# Tuning a two-helix minibinder against a secreted lipoprotein

The target is annotated as a secreted protein/lipoprotein, and the binder is a 63-residue minibinder. All structures and binding outcomes here come from computation, not from experiment.

Target sequence: MRTRHPRRWTTCLVIAAVAGAAAGCGDGSGPAAGPPARKATDPRQPSADERAAEQAALRAYAGYLDASREASRASDPRHPALARFLADPLLTRVRVTLDQARRHGAVRTGTLRSDPTVTSVSLDTAPPTVDIQDCLDATAYRLVYAKDKRVVPGSGGGRHLATATATRYPDGRWLISTGAAHEDQPC

Starting binder: MKKVKPYSPKEYKLELKIKLAIYTILFKAFVEAGYGNSDSDKFEDVVEKANDKVDDVFEILQQ

The two are predicted to dock like this:
Amino acid sequence: MRTRHPRRWTTCLVIAAVAGAAAGCGDGSGPAAGPPARKATDPRQPSADERAAEQAALRAYAGYLDASREASRASDPRHPALARFLADPLLTRVRVTLDQARRHGAVRTGTLRSDPTVTSVSLDTAPPTVDIQDCLDATAYRLVYAKDKRVVPGSGGGRHLATATATRYPDGRWLISTGAAHEDQPC
Amino acid sequence: MKKVKPYSPKEYKLELKIKLAIYTILFKAFVEAGYGNSDSDKFEDVVEKANDKVDDVFEILQQ
Repeated sequence: MRTRHPRRWTTCLVIAAVAGAAAGCGDGSGPAAGPPARKATDPRQPSADERAAEQAALRAYAGYLDASREASRASDPRHPALARFLADPLLTRVRVTLDQARRHGAVRTGTLRSDPTVTSVSLDTAPPTVDIQDCLDATAYRLVYAKDKRVVPGSGGGRHLATATATRYPDGRWLISTGAAHEDQPC
Repeated sequence: MKKVKPYSPKEYKLELKIKLAIYTILFKAFVEAGYGNSDSDKFEDVVEKANDKVDDVFEILQQ
């Protein structure tokens, strides 16, 4: 992948549709920092609650990618699956990106491959969170014109780092509330 | 809604960047005003109105 500024539309559109949130502003997912998310007595072994949170967060992340793909096939910002896995601010950013594609007569096609890992679990915070890092492969995930299926120029994606935060809400659901694509960090 | 002018990758990116910046500011204001997830339909209505304003500005800039 390239180290330069992303070109044209491709890089921004793909990442915005999936990750959605320049909210990161460089908030790398690899925060070594956070308060000790694990018990100080045995930081090598996650607790049963931490393992459950990790699994729930990864399920929410997969749902977020699937909902985003489903919504992007028609560029439907109101696709009902979005709110099942996303929360604001990411939910609205994804909807804005979908609406822009829709207004330009464009949809997504192809495949998006994901290889996520959990980088942090913070159950002692309010709200509880899990940070996720992903090597997201968007090389076959293209923006095309809906009428003739021609590829929008410059819309090809790369294989690059993506980050996300899953947040646990009062109703017990884990939703992806923030995310960022790091197109200048190939993986 | 009316169709936009012929496709320009640079203008598409700029339009999206502007919209996302505006929505970030609106979201911060929404949260600071004490609204939560149960008010998300209200936030979406505000965003739609802001989106129409951005479209008006962008059309002026393309003349």

The binder lays two helices along a target helix that runs from about Pro89 to His104. From the first, Tyr12, Leu16, Leu20, Tyr23 and Phe27 form a strip of packing contacts. From the second, Phe43 and Val47 rest on target Thr92, while acidic side chains form salt bridges: Glu44 with target Arg78 and Arg95, and Asp52 and Asp55 with target Arg103.

Each variant is made from, and compared with, the best design so far, called the template. All mutations are in the binder.

## S8N

In this binder, S8N is predicted to impair binding severely. Ser8 sits in the loop before the first helix and has no stable contact with the target, yet the Asn8 variant cannot be placed reliably. The contacts do not explain the loss.

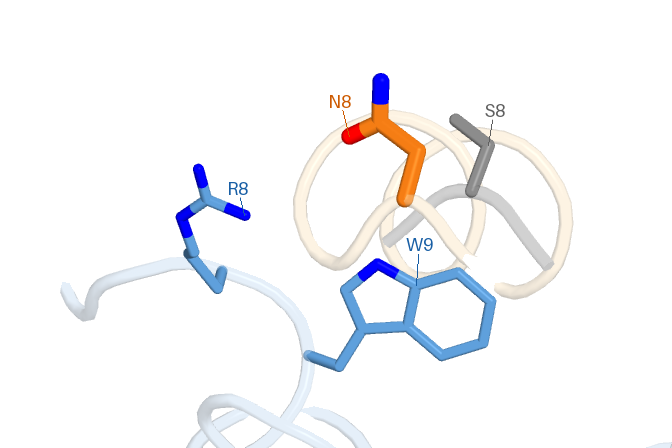
S8N overlaid on the template's pose, with the old side chain in gray, the new one in orange, and target Arg8 and Trp9 in blue. In every panel, a dashed line is a polar contact in that particular model; the discussion ignores those that don't recur across predictions.

## Y7R and K13G

Following Y7R and K13G, the target is expected to be bound less well than by the template. Tyr7, in the opening loop, lies against target His104, Tyr145 and Val152, while Lys13 has no lasting contact. The variant's pose is uncertain. Losing the aromatic ring could be responsible, as could putting a flexible glycine in the first helix.

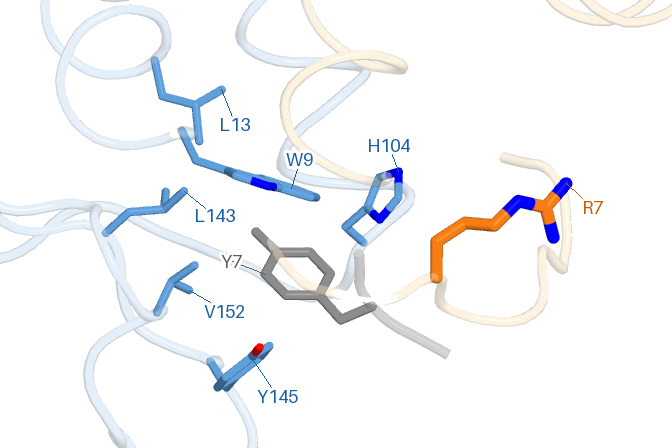
Y7R overlaid on the template's pose, with target Trp9, Leu13, His104, Leu143, Tyr145 and Val152.

## N51W

The N51W variant performs far worse than the template in the predictions. Asn51, on the second helix, has no regular partner on the target, and no dependable pose emerges with tryptophan. The large ring may be hard to accommodate, though the contacts cannot show this.

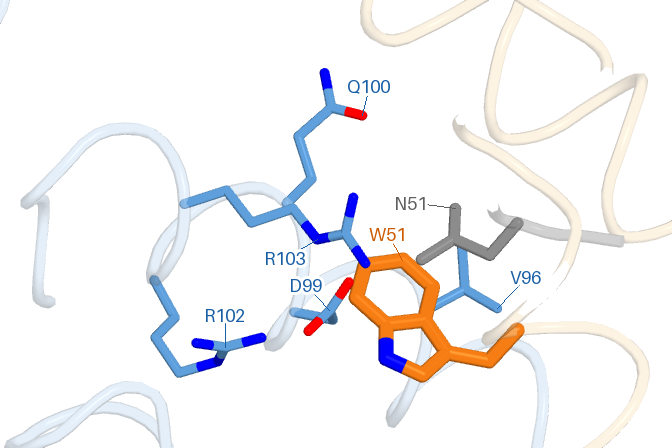
N51W overlaid on the template's pose, with target Val96, Asp99, Gln100, Arg102 and Arg103.

## Y23F and V47M

The Y23F and V47M mutant is expected to bind far less avidly than the template. Tyr23 leans on target Val96 from the first helix, and Val47 on target Thr92 from the second. With a hydroxyl removed from one and a longer chain at the other, the binder has no clear placement. Either mutation could be the cause.

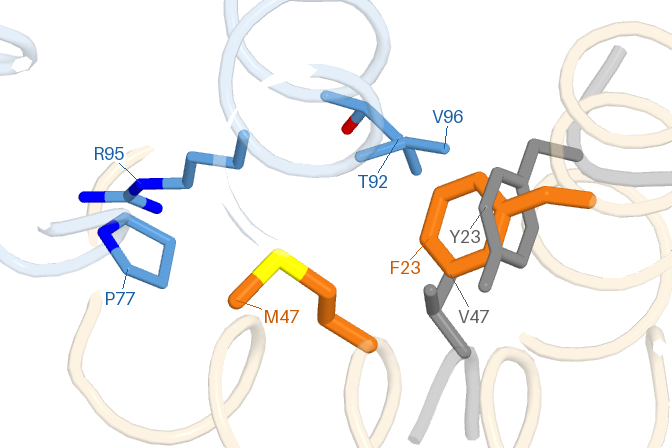
Y23F and V47M with target Pro77, Thr92, Arg95 and Val96.

## F27I and D52N

Together, F27I and D52N greatly weaken predicted binding. Phe27 covers target Asp88 and Pro89 at one end of the site, and Asp52 pairs with target Arg103 at the other. The variant gives up both a flat ring and a negative charge, and its pose is too uncertain to say what replaces those contacts.

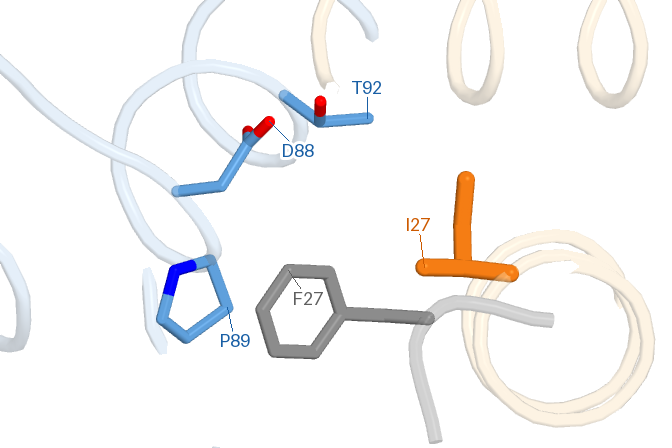
F27I overlaid on the template's pose, with target Asp88, Pro89 and Thr92.

## E48M

All told, the E48M variant is computed to bind much more strongly. Glu48, on the second helix, has no settled contact, whereas Met48 nestles against target Arg95 and Val96. A flexible, nonpolar side chain plausibly suits the valine and the arginine's hydrocarbon stem better than a carboxylate does.

The binder also shifts. Its Glu15 and Ser40 gain hydrogen bonds to target Gln100 and Asp88, respectively, while its Tyr12 and Thr24 lose theirs to target Ala101 and Arg93. This variant becomes the template.

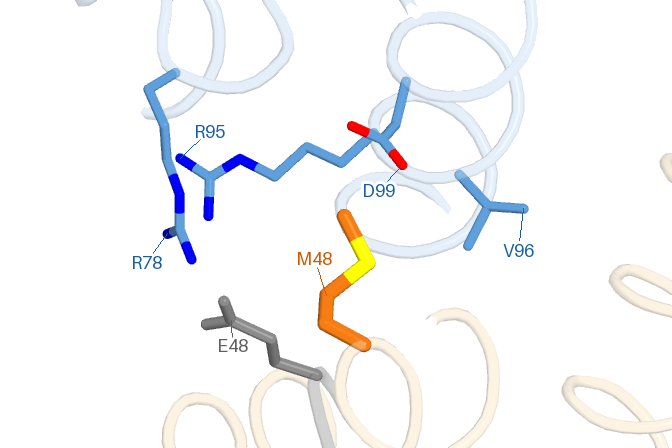
E48M with target Arg78, Arg95, Val96 and Asp99.

## F27Y

Introduced into this template, F27Y has essentially no effect on predicted binding. Either ring rests on target Pro89, so the added hydroxyl seems to be simply tolerated. The pose adjusts and binder Lys13 meets target Trp9, but the template stays as it is.

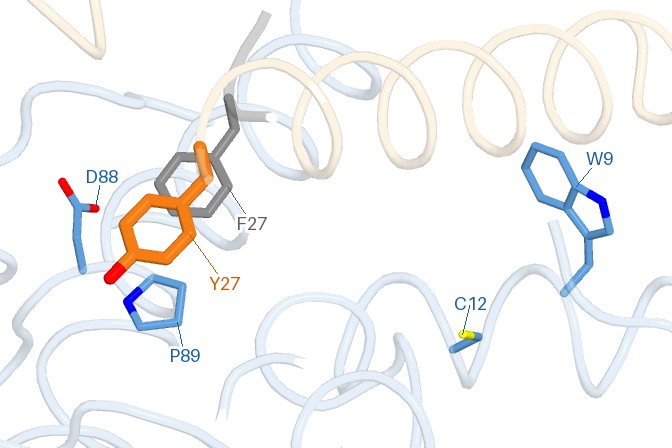
F27Y with target Trp9, Cys12, Asp88 and Pro89.

## P6V and N37L

After P6V and N37L, the target is predicted to be bound less well. Both positions are in loops. Valine only grazes target His104, as proline does, while Leu37 turns a glancing contact with target Tyr169 into packing. As the pose moves, binder Tyr12 regains its hydrogen bond to target Ala101, but binder Tyr7 leaves target Tyr145. These trades give no clear cause for the decline.

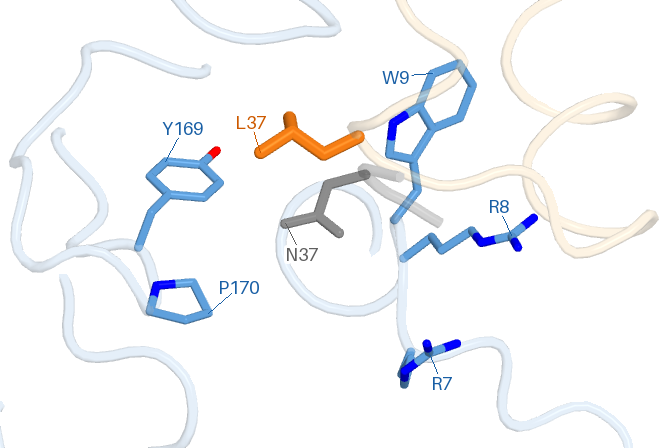
N37L with target Arg7, Arg8, Trp9, Tyr169 and Pro170.

## Y12W

Against the target, the modelled Y12W variant fares far worse than the template. Tyr12, early in the first helix, fits against target Gln100, Ala101 and His104. Tryptophan keeps the backbone hydrogen bond with target Gln100 but stops packing against it, reaching target Leu143 and Val152 instead. Binder Tyr7 also loses target Tyr145. The bigger ring may win its new contacts by pushing the binder into a poorer position.

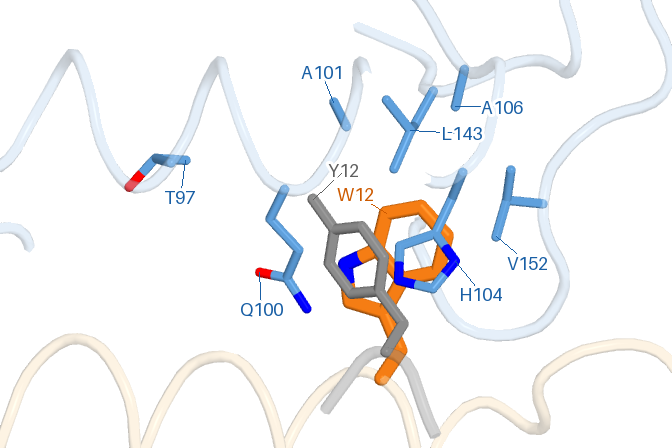
Y12W with target Gln100, Ala101, His104, Leu143 and Val152.

## T24D and F27Y

The T24D and F27Y mutant is expected to bind more avidly than the template. On the first helix, Thr24 only brushes target Val14, whereas Asp24 forms a salt bridge with target Arg93. Position 27 stays on target Pro89. The binder resettles, bringing its Leu16 onto target Thr97 and taking its Phe43 off target Thr92.

Since F27Y alone is neutral in the same template, the new charge pair is the likely source of the gain. Both mutations are carried forward.

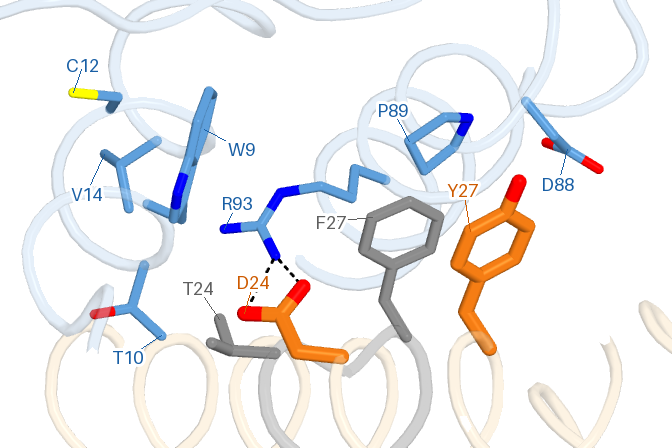
T24D and F27Y with target residues including Val14, Asp88, Pro89 and Arg93.

## E15S and Y23M

E15S with Y23M strengthens predicted binding. Both lie on the first helix. Glu15 hydrogen-bonds to target Gln100 and His104, and the shorter serine keeps the bond to Gln100. Met23 retains the tyrosine's packing against target Thr92 and Arg93 but gives up target Pro89, including a hydrogen bond to its backbone.

In the shifted pose, binder Met1 settles on target Arg102 and Arg103, and binder Val4 on Arg103, although binder Tyr7 parts from target Tyr145. The newly engaged N-terminus may outweigh the losses, but neither mutation can be credited alone. Both join the template.

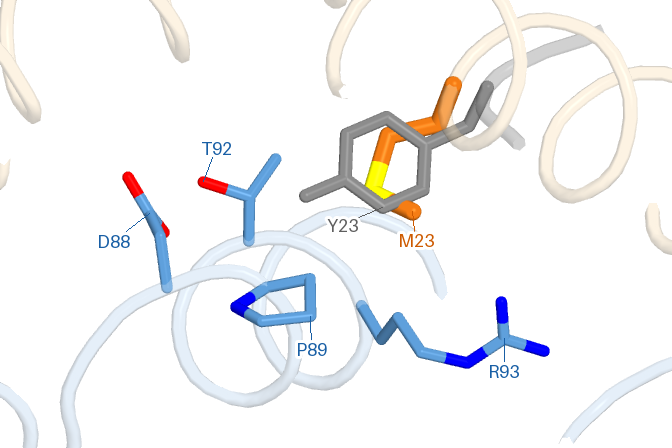
Y23M with target Asp88, Pro89, Thr92 and Arg93.

## K13L

Placed in this binder, K13L makes no real difference to predicted binding. Lysine and leucine alike only skim target Gly154, so this first-helix position seems to offer a hydrophobic side chain little to hold. The template keeps Lys13.

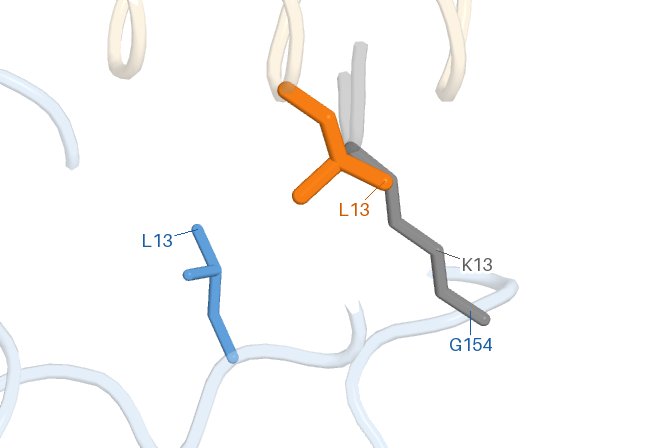
K13L with target Leu13 and Gly154.

## K19I

Following K19I, the target is expected to be held less tightly. Lys19, on the first helix, hydrogen-bonds to target Gln100 but sits near the positive charge of target Arg103. Isoleucine removes both the bond and the possible repulsion, and meets target Val96 instead.

The binder moves, bringing its Val47 and Asn51 onto target Val96, while its Met1 loses target Arg102 and its Val4 loses target Arg103 and His104. Lysine may help maintain the pose that engages the N-terminus, and it stays.

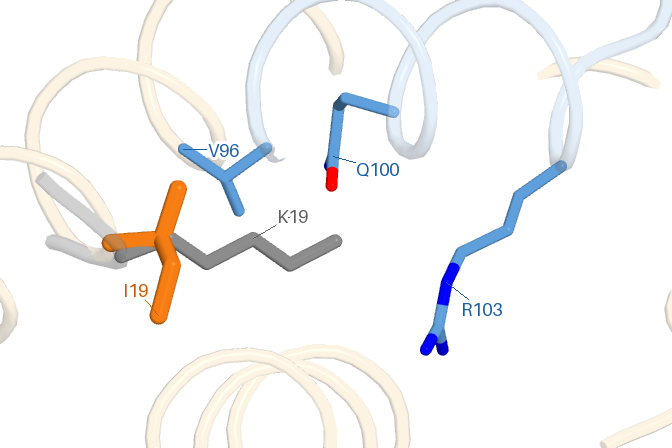
K19I with target Val96, Gln100 and Arg103.

## S40N and E44W

The S40N and E44W variant performs on par with the template in the predictions. On the second helix, Asn40 keeps serine's hydrogen bond to target Asp88 and adds bonds to target Thr92 and Arg95. Trp44 exchanges a salt bridge with target Arg78 for broader packing that extends to target Pro77, Thr92, Val96 and Asp99. Binder Asn37, Phe43 and Met48 all lose some packing, so gains and losses may cancel. Neither mutation is kept.

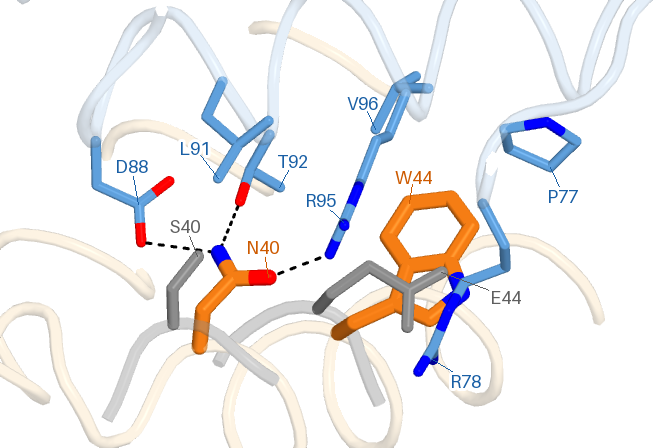
S40N and E44W with target Pro77, Arg78, Asp88, Thr92, Arg95 and Val96.

## F43L and Q63K

The F43L and Q63K mutant is expected to bind about as the template does. Leucine covers target Asp88 and Thr92 as phenylalanine does, suggesting that position 43 needs no aromatic ring. Position 63, at the binder's C-terminus, has no steady partner either way. Binder Asp45 gains a salt bridge with target Arg78 without evident benefit, and the template is unchanged.

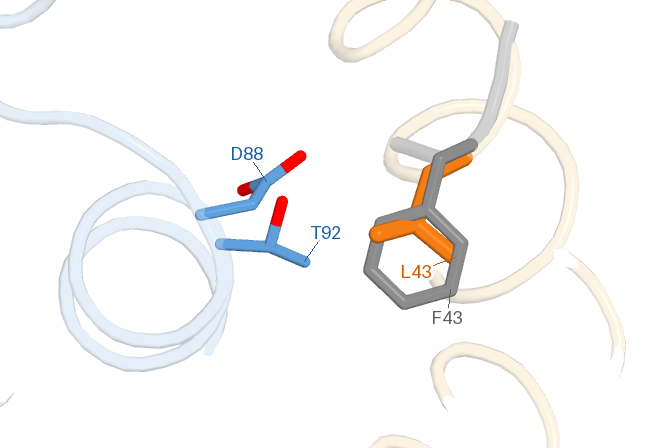
F43L with target Asp88 and Thr92.

## L16R and D55K

L16R with D55K sharply weakens predicted binding. Leu16 lies against target Gln100 and Asp55 pairs with target Arg103, but neither replacement holds a contact. Binder Met1 and Val4 also come away from target Arg103. Extra positive charge probably suits this arginine-rich surface poorly, though the two mutations' effects cannot be separated.

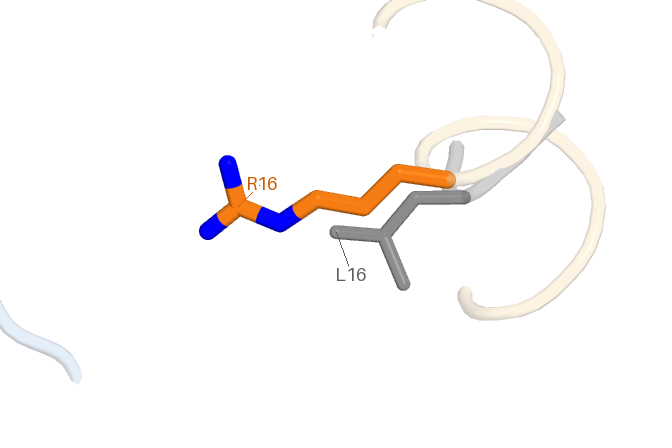
L16R, with the template overlaid on the variant's pose and no target residue near enough to draw.

## I60E

Overall, the I60E variant is computed to bind much as the template does. Position 60 lies late in the second helix, where neither isoleucine nor glutamate engages the target, which probably explains why such different side chains are tolerated. The template keeps Ile60.

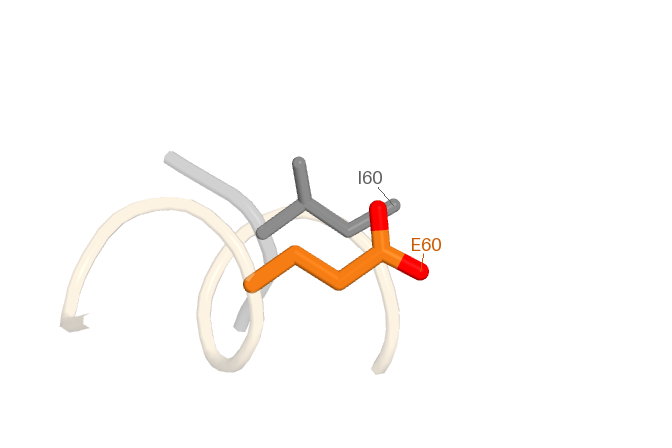
I60E, with no target residue near enough to draw.

## The best design and what the target wants

The best design is the E15S and Y23M variant, which also carries E48M, T24D and F27Y. It is predicted to bind far better than the start, and its interface is modelled with confidence.

Final binder: MKKVKPYSPKEYKLSLKIKLAIMDILYKAFVEAGYGNSDSDKFEDVVMKANDKVDDVFEILQQ

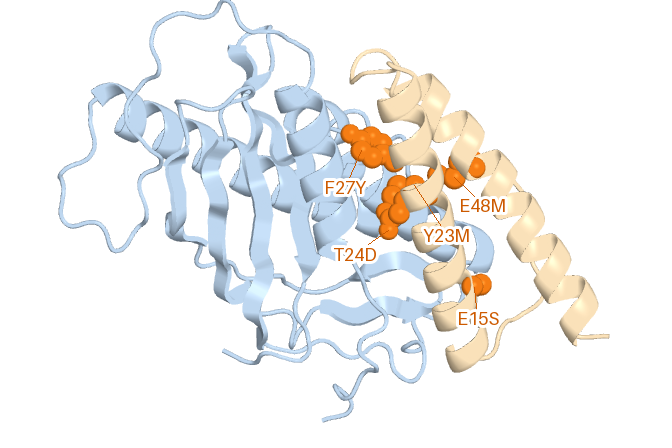
The final complex, with the target in pale blue, the binder in pale orange and side chains that differ from the start as orange spheres.

The predictions favor nonpolar side chains along the middle of the target helix. Binder Leu20, Met23, Phe43, Val47 and Met48 together cover target Thr92, Arg93, Arg95 and Val96. Methionine at 48 is the clearest single gain, and leucine appears to serve as well as phenylalanine at 43.

Around that core, they favor acids facing the target's arginines: binder Asp24 for Arg93, Asp41 and Glu44 for Arg78, and Asp52 and Asp55 for Arg103. Position 44 also accepts tryptophan, at least alongside Asn40.

Aromatic rings hold the ends, with phenylalanine or tyrosine at binder position 27 on target Pro89, and binder Tyr7 and Tyr12 on target His104. Nearby, binder Ser15 and Lys19 hydrogen-bond to target Gln100, binder Leu16 rests against it, and the binder's N-terminus lies over target Arg103.

The predictions disfavor tryptophan at binder positions 12 and 51, asparagine at 8, isoleucine at 19, and positive charges at 16 and 55 together. The pairs Y7R with K13G, Y23F with V47M, F27I with D52N, and P6V with N37L also lose ground. Extra contacts at one position are no guarantee of better predicted binding, because the rest of the interface may pay for them.